The starting design is an antibody Fv set against a DUF551 domain-containing protein from an unclassified Stenotrophomonas. Every complex described here is a model, and every outcome is a prediction drawn from it, with nothing measured.

Target sequence: MTDMKQQVRKTLDSVTMPPLIGPLADLPDHVKQVVEAYGRACAREAIVAALRAAPEWQPIETAPENKLVVVGWMDDEGADRQEFDYIEDGLWIHHADLVEHAQMVAPPGSKMPKEQPPYQWWIDLPAFPAARPRGVKDAT

Starting design: VH: DVQLQESGPGLVKPSQSLSLTCSVTGYSITSSYFDNWIRQFPGNKLEWMGYIYSSGRTKYNPSLKNRVSITRDTSKNQFFLKLNSVTAEDTARYYCTRANPQEEYWGQGTLVTVSA VL: DIVMTQSQKFMSTSVGDRVSITCKASQNVEKVLAWYQQKPGQSPKLLIYSASNRYTGVPDRFTGSGSGTDFTLTINNMKSEDLADYFCQQRFSPPLTFGAGTKLELK

Modelled complex:
Amino acid sequence: MTDMKQQVRKTLDSVTMPPLIGPLADLPDHVKQVVEAYGRACAREAIVAALRAAPEWQPIETAPENKLVVVGWMDDEGADRQEFDYIEDGLWIHHADLVEHAQMVAPPGSKMPKEQPPYQWWIDLPAFPAARPRGVKDAT
Amino acid sequence: DVQLQESGPGLVKPSQSLSLTCSVTGYSITSSYFDNWIRQFPGNKLEWMGYIYSSGRTKYNPSLKNRVSITRDTSKNQFFLKLNSVTAEDTARYYCTRANPQEEYWGQGTLVTVSA
Amino acid sequence: DIVMTQSQKFMSTSVGDRVSITCKASQNVEKVLAWYQQKPGQSPKLLIYSASNRYTGVPDRFTGSGSGTDFTLTINNMKSEDLADYFCQQRFSPPLTFGAGTKLELK
């Protein structure tokens, strides 16, 4: 909760509010202040809603079967690692492919990946765009 | 040492299924390995048919057009070949193998003839 | 599928000779190539793995070389027990394909 409030503030502070134009520009200063305060409150609520909709990292034990996810872990050197993977029949398929391939091709004495993946967390993939143009250049 | 022995019928009629067993004795020095079926036709051409990896995952030669399946019984240290809808062109010597990066073992092979 | 080509179906040789058997892959297989020896009535026996590594018990007169698409098995100081069929196999990508073989014969 505290971290979300700080992130909302930083995000809101980074947004340039549009100037009041047309009939709004002729309003008295105290009315302009009220309009601008309302605009910032609306932006704050939109940012809160967007942050609450963002997926959170979950313990790897809760990962769904048959769904492509992002997996994450901290390696032995303390670096954060991420990969795409999915579970089928109780096995992480991309990791299983990696292990099988390494077993087929690696020279003797190579450092081999472990059969058990190092995954600690997972998160949903971002949603794909709702529509993708076919044969139309994207102007947006 | 690891030893492999193929077993199954030596004669199969066309359109039936060919079923073979590979019995493995001894212990591998690693827990990761590939159990393969490989056949050799008259004229000595070798064809890899597929494998079952120690995790249970399988890969098959697409040339067999989904006619092949490889399964296993880990409690008996056995793995199996099934080849459906056989024709005379499936007449060959069938070998089972177990492989890892350090070791490779072959059975003696068993001749399977497909004839009416 | 990766096609493995052994252009020499037969090779005539003499005891004591140096013999080179070639294998060409239709695609890059890095060094993930094996060589097999097969004598009449026996199963194939692994000689070389990873293009150049001798399998356990293989005499040092057998050497493998090459990477990518062009590979060579060389037998130095050929012996009569080396008369056999020789096959290459790529293990880089399923299906794990074999060459058609090269038969060594005495002159």

Residues are numbered sequentially along each chain, not by an antibody scheme. The Fv sits on a target helix and the loop after it. Heavy-chain R57 forms salt bridges with target D97 and E100, while heavy-chain F34, Y51 and Y53 gather around target E100, Q103 and M104. Light-chain P94, V32 and Y49 meet target M104, V105 and P108, respectively. Each design is compared with the reference, the best design so far, which at first is this one.

What does heavy-chain P101N do, replacing a CDR-H3 proline that rests against target Q103?

The design comes out ahead in the prediction and becomes the reference. The asparagine rests against the same Q103, so the contacts alone do not explain the gain. Removing the proline ring may let the loop settle better, and it frees a backbone NH for hydrogen bonding.

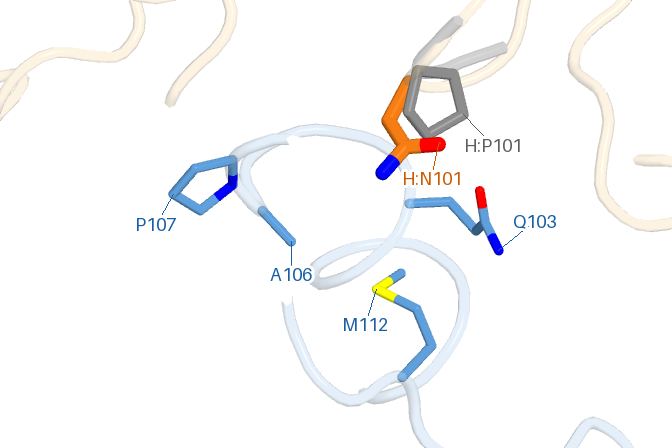
Heavy-chain P101N, with the old side chain in gray, the new one in orange, and target Q103, A106, P107 and M112 in blue. The close-ups each come from a single predicted structure, whose polar contacts are dashed; a bond that most other predictions lack is treated as absent in the text.

How does heavy-chain T30S fare, at a CDR-H1 position with no lasting target contact?

The prediction is essentially unchanged, and the reference stays. Serine makes no lasting contact either, so the missing methyl group probably matters little to the interface.

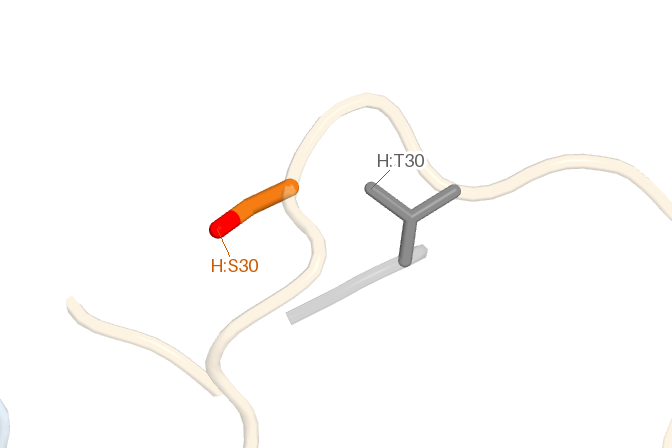
Heavy-chain T30S, with the old binder laid onto the new pose and no target residue near enough to draw.

What about heavy-chain A99V+N101P together with light-chain R91M? Heavy-chain A99 has no consistent target contact, heavy-chain N101 lies against target Q103, and light-chain R91 grazes target M104 and V105.

The calculation strongly disfavors this design, and it is dropped. It has no reliable placement on the target, so new contacts cannot be read. Restoring the proline undoes an earlier gain and plausibly contributes, but the effects of the three swaps cannot be separated.

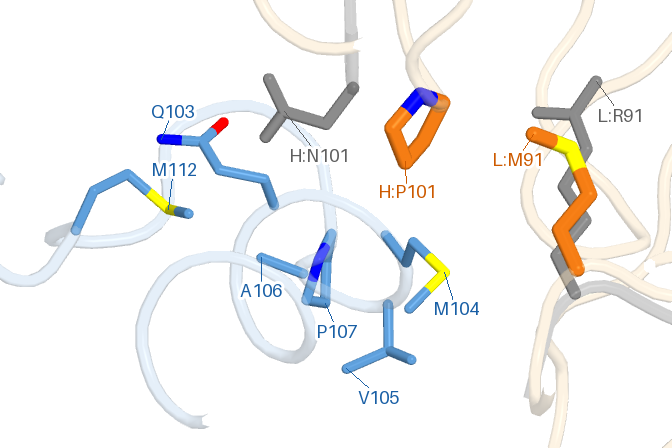
Heavy-chain N101P and light-chain R91M, with target Q103, M104, V105, A106, P107 and M112.

What happens with light-chain R91L alone, in place of the CDR-L3 arginine that grazes target M104 and V105?

This design is expected to be a weaker binder, so the arginine stays. Leucine brushes the same residues just as lightly, leaving the loss unexplained by contacts. Arginine's length or polar end may help hold the surrounding loops in position.

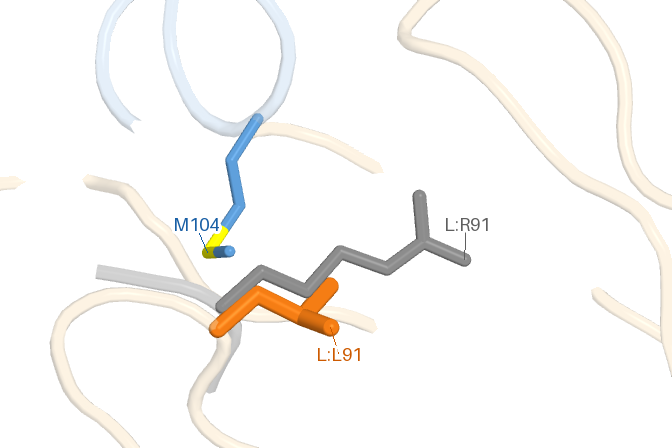
Light-chain R91L beside target M104.

What comes of heavy-chain R57K? This CDR-H2 arginine lies along target L91, A96 and E100 and forms salt bridges with D97 and E100.

By the model, the design is less likely to bind, and it is set aside. No dependable pose emerges. Since lysine keeps the positive charge, the site probably relies on arginine's longer reach and broad guanidinium group, which can span neighboring acidic side chains.

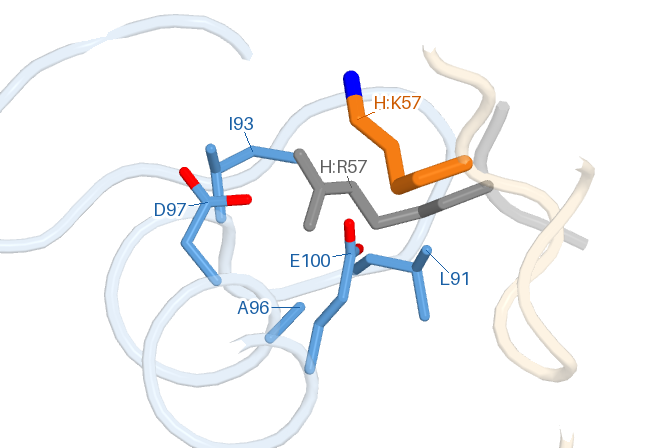
Heavy-chain R57K with target L91, I93, A96, D97 and E100.

How does heavy-chain Y53R turn out, replacing a tyrosine that covers target V99, E100, Q103 and E115 and hydrogen-bonds to E115?

It comes out far behind in the prediction and is not kept. The model cannot place this binder with any certainty. Although nearby glutamates might seem to invite a positive charge, a flexible arginine may be a poor substitute for a ring lying against the helix.

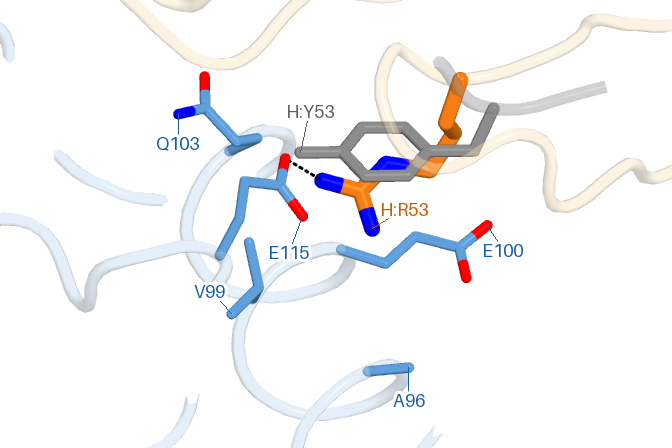
Heavy-chain Y53R with target A96, V99, E100, Q103 and E115.

What follows from light-chain P94Y, where a CDR-L3 proline sits against target M104?

The calculation favors it, and it joins heavy-chain P101N in the reference. The tyrosine itself only skims M104, but light-chain R91 and L96 now press against that methionine, and heavy-chain N101 reaches target M112. The benefit may therefore be indirect, with the loop resettling around M104 once the proline is gone.

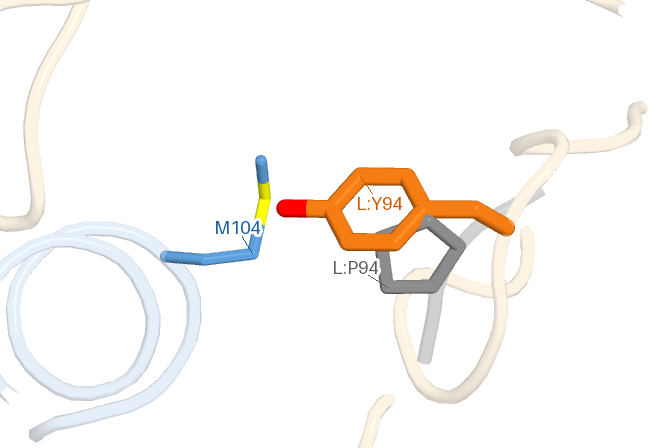
Light-chain P94Y beside target M104.

How does light-chain R91L fare in this reference, where the arginine presses against target M104?

The design comes out behind in the prediction, and arginine is retained. Leucine contacts target M104 and V105, heavy-chain K59 gains a salt bridge with target D97, and heavy-chain N101 picks up target V105. However, heavy-chain N101 loses target M112, and heavy-chain Q102 loses target P108. With leucine disfavored in both settings, arginine seems to offer something beyond nonpolar contact, perhaps support for the neighboring CDR-H3.

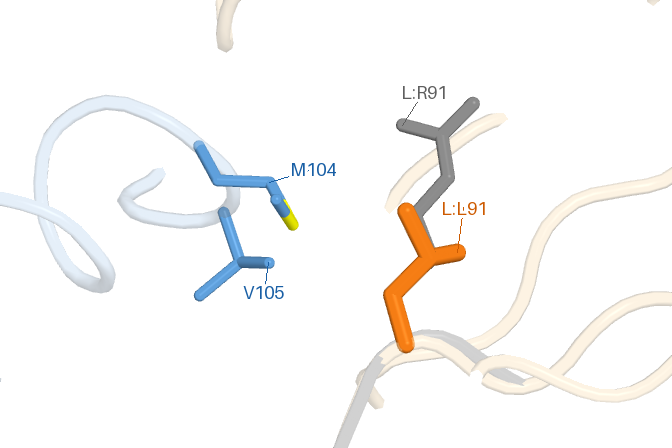
Light-chain R91L with target M104 and V105, the old binder laid onto the new pose.

What is the effect of heavy-chain S32N+Y53H+A99M? The serine touches target Q103, the tyrosine covers target V99, E100, Q103 and E115, and both hydrogen-bond to E115. The alanine has no regular partner on the target.

This design is expected to be a stronger binder, and all three swaps enter the reference. Heavy-chain N32 and H53 both hydrogen-bond to target Q103, with N32 also resting against it and H53 against target E100. Heavy-chain M99 reaches target M104.

Elsewhere, heavy-chain Y51 settles against target E100, heavy-chain K59 pairs with target D97, and heavy-chain N101 meets target M104. Contact is lost between heavy-chain R57 and target L91, heavy-chain N101 and target M112, and light-chain R91 and target M104. Shifting hydrogen bonds from E115 to Q103 and enclosing M104 with a longer nonpolar side chain could both help, though no single swap can be credited.

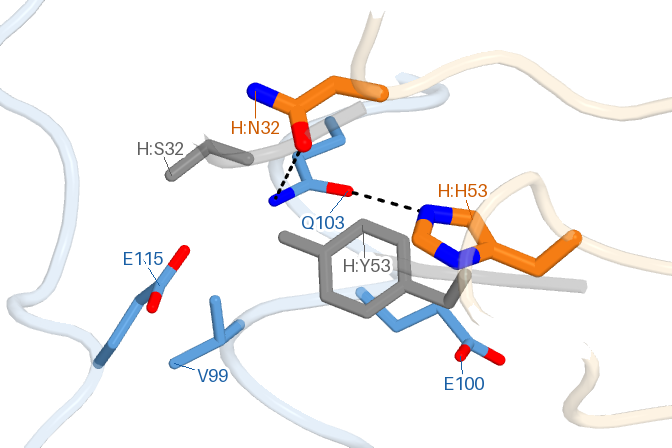
Heavy-chain S32N+Y53H with target V99, E100, Q103 and E115.

And heavy-chain F34I+Y51K+N100S? The phenylalanine lies against target E100, Q103 and M104. The tyrosine touches E100 and M104 and hydrogen-bonds to E100, while the asparagine only brushes Q103 and M104.

The model makes this design far less likely to bind, so the reference stands. There is no trustworthy pose to inspect. Removing two aromatic rings may dismantle the surface that receives the helix, but the loss cannot be assigned to any one swap.

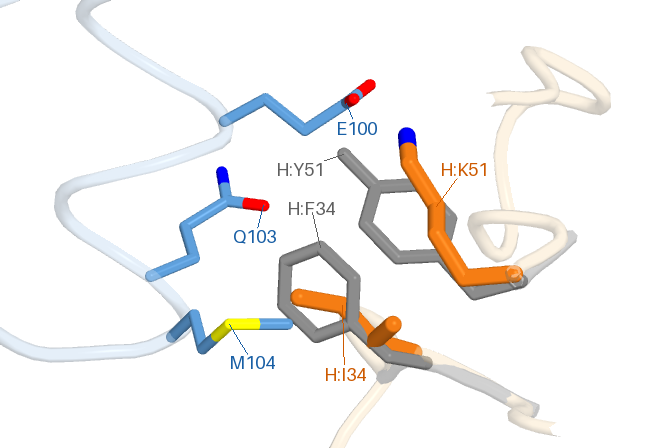
Heavy-chain F34I+Y51K with target E100, Q103 and M104, the variant laid onto the earlier design's pose.

What does heavy-chain F34Q do alone, replacing the ring that lies against target E100, Q103 and M104?

It is disfavored by the calculation and left out. Glutamine still touches M104 and hydrogen-bonds to the backbone of E100. Yet heavy-chain N32 loses its hydrogen bond to target Q103, heavy-chain N101 leaves target V105, and light-chain Y94 leaves target M104. The broad, rigid ring probably supports the surrounding fit in a way that a new hydrogen bond cannot replace.

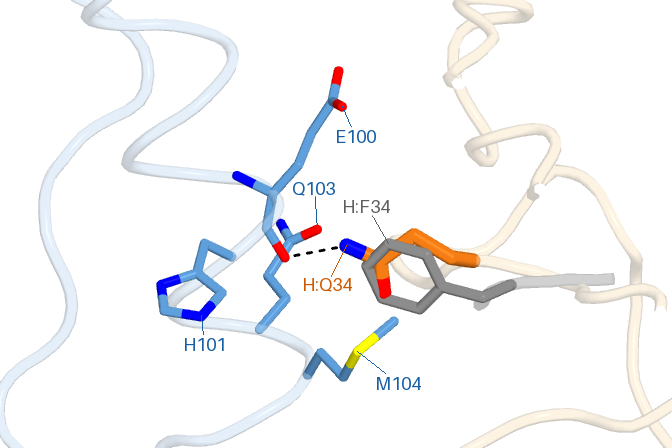
Heavy-chain F34Q with target E100, H101, Q103 and M104.

Where does heavy-chain N101D lead? In the current reference, this asparagine runs along target Q103, M104, V105 and A106. It shares a backbone-to-backbone hydrogen bond with Q103 and also bonds to the backbone of A106.

A weaker binder is expected, so asparagine remains. Aspartate makes only glancing contact with target A106 and P108, and light-chain Y94 loses target M104. Though similar in shape, aspartate lacks the amide's hydrogen-bond donor, and its charge likely suits this largely nonpolar stretch and its backbone carbonyls poorly.

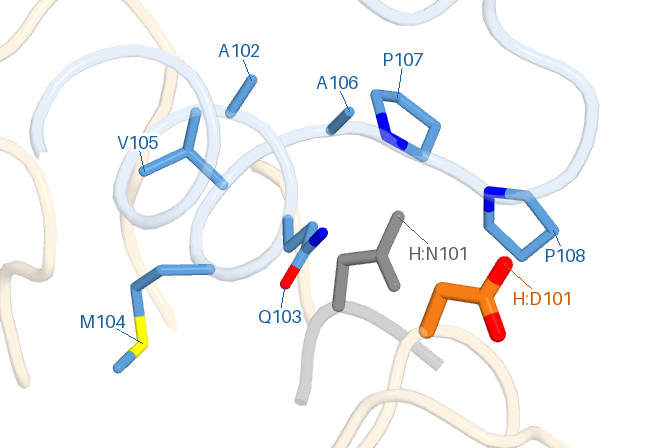
Heavy-chain N101D with the target stretch from A102 to P108.

How does light-chain Y94F compare, given that the tyrosine now leans on target H101 and M104?

The two designs are about level in the prediction, and the reference keeps tyrosine. Phenylalanine contacts the same residues, suggesting that the ring is sufficient and the hydroxyl adds little.

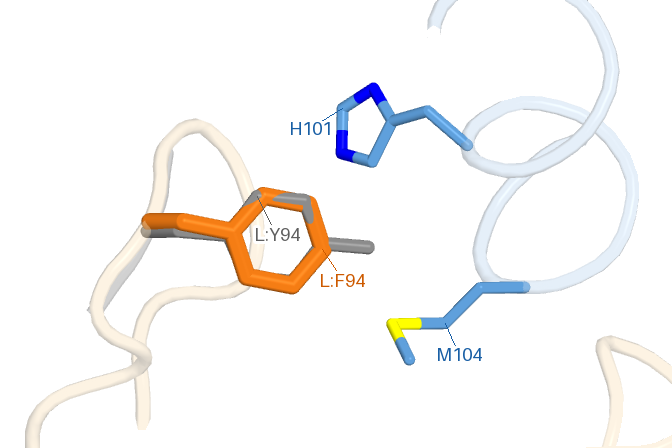
Light-chain Y94F with target H101 and M104.

What about light-chain Y49F, at a framework tyrosine that rests on target P108?

The calculation shows no clear preference, and the reference is unchanged. Phenylalanine also rests on P108. Aromatic faces commonly sit well against proline rings, an interaction that should not need the hydroxyl.

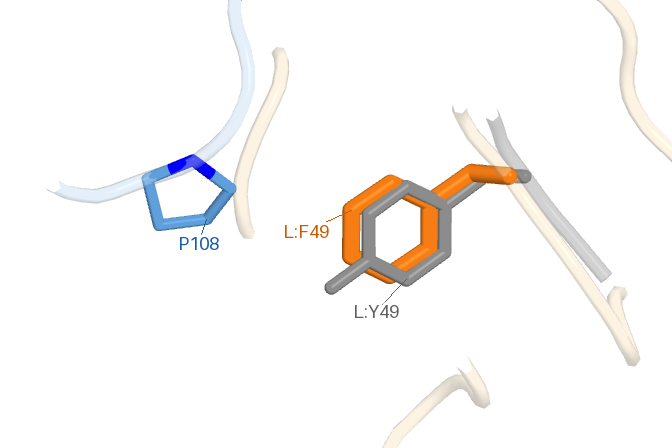
Light-chain Y49F beside target P108.

Which design is best overall?

It carries heavy-chain S32N+Y53H+A99M+P101N and light-chain P94Y. It comes out far ahead of the starting design in the prediction, although confidence in its modeled interface is only moderate.

Final design: VH: DVQLQESGPGLVKPSQSLSLTCSVTGYSITSNYFDNWIRQFPGNKLEWMGYIHSSGRTKYNPSLKNRVSITRDTSKNQFFLKLNSVTAEDTARYYCTRMNNQEEYWGQGTLVTVSA VL: DIVMTQSQKFMSTSVGDRVSITCKASQNVEKVLAWYQQKPGQSPKLLIYSASNRYTGVPDRFTGSGSGTDFTLTINNMKSEDLADYFCQQRFSYPLTFGAGTKLELK

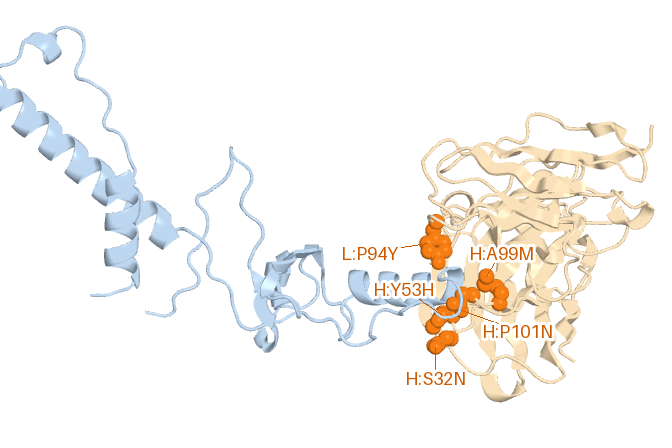
The whole final complex, with the target in pale blue, the binder in pale orange, and side chains that differ from the start as orange spheres.

What does this target want from a binder?

The predictions favor a nonpolar, largely aromatic enclosure for target M104, formed by heavy-chain F34, Y51 and M99 with light-chain Y94 and L96. The acidic target residues D97 and E100 are met by heavy-chain R57, with heavy-chain K59 pairing with D97 and heavy-chain Y51 bonding to E100. Target Q103 takes hydrogen bonds from heavy-chain N32 and H53, which are favored as a set with M99. A neutral asparagine at heavy-chain 101 suits the end of the helix, and arginine is preferred to leucine at light-chain 91. Either tyrosine or phenylalanine serves at light-chain 94, and likewise at light-chain 49 against target P108.

On the heavy chain, the predictions argue against proline or aspartate at 101, lysine at 57, arginine at 53 and glutamine at 34. Keeping a charge or adding a hydrogen bond appears insufficient when the side chain no longer fits the shape of the helix.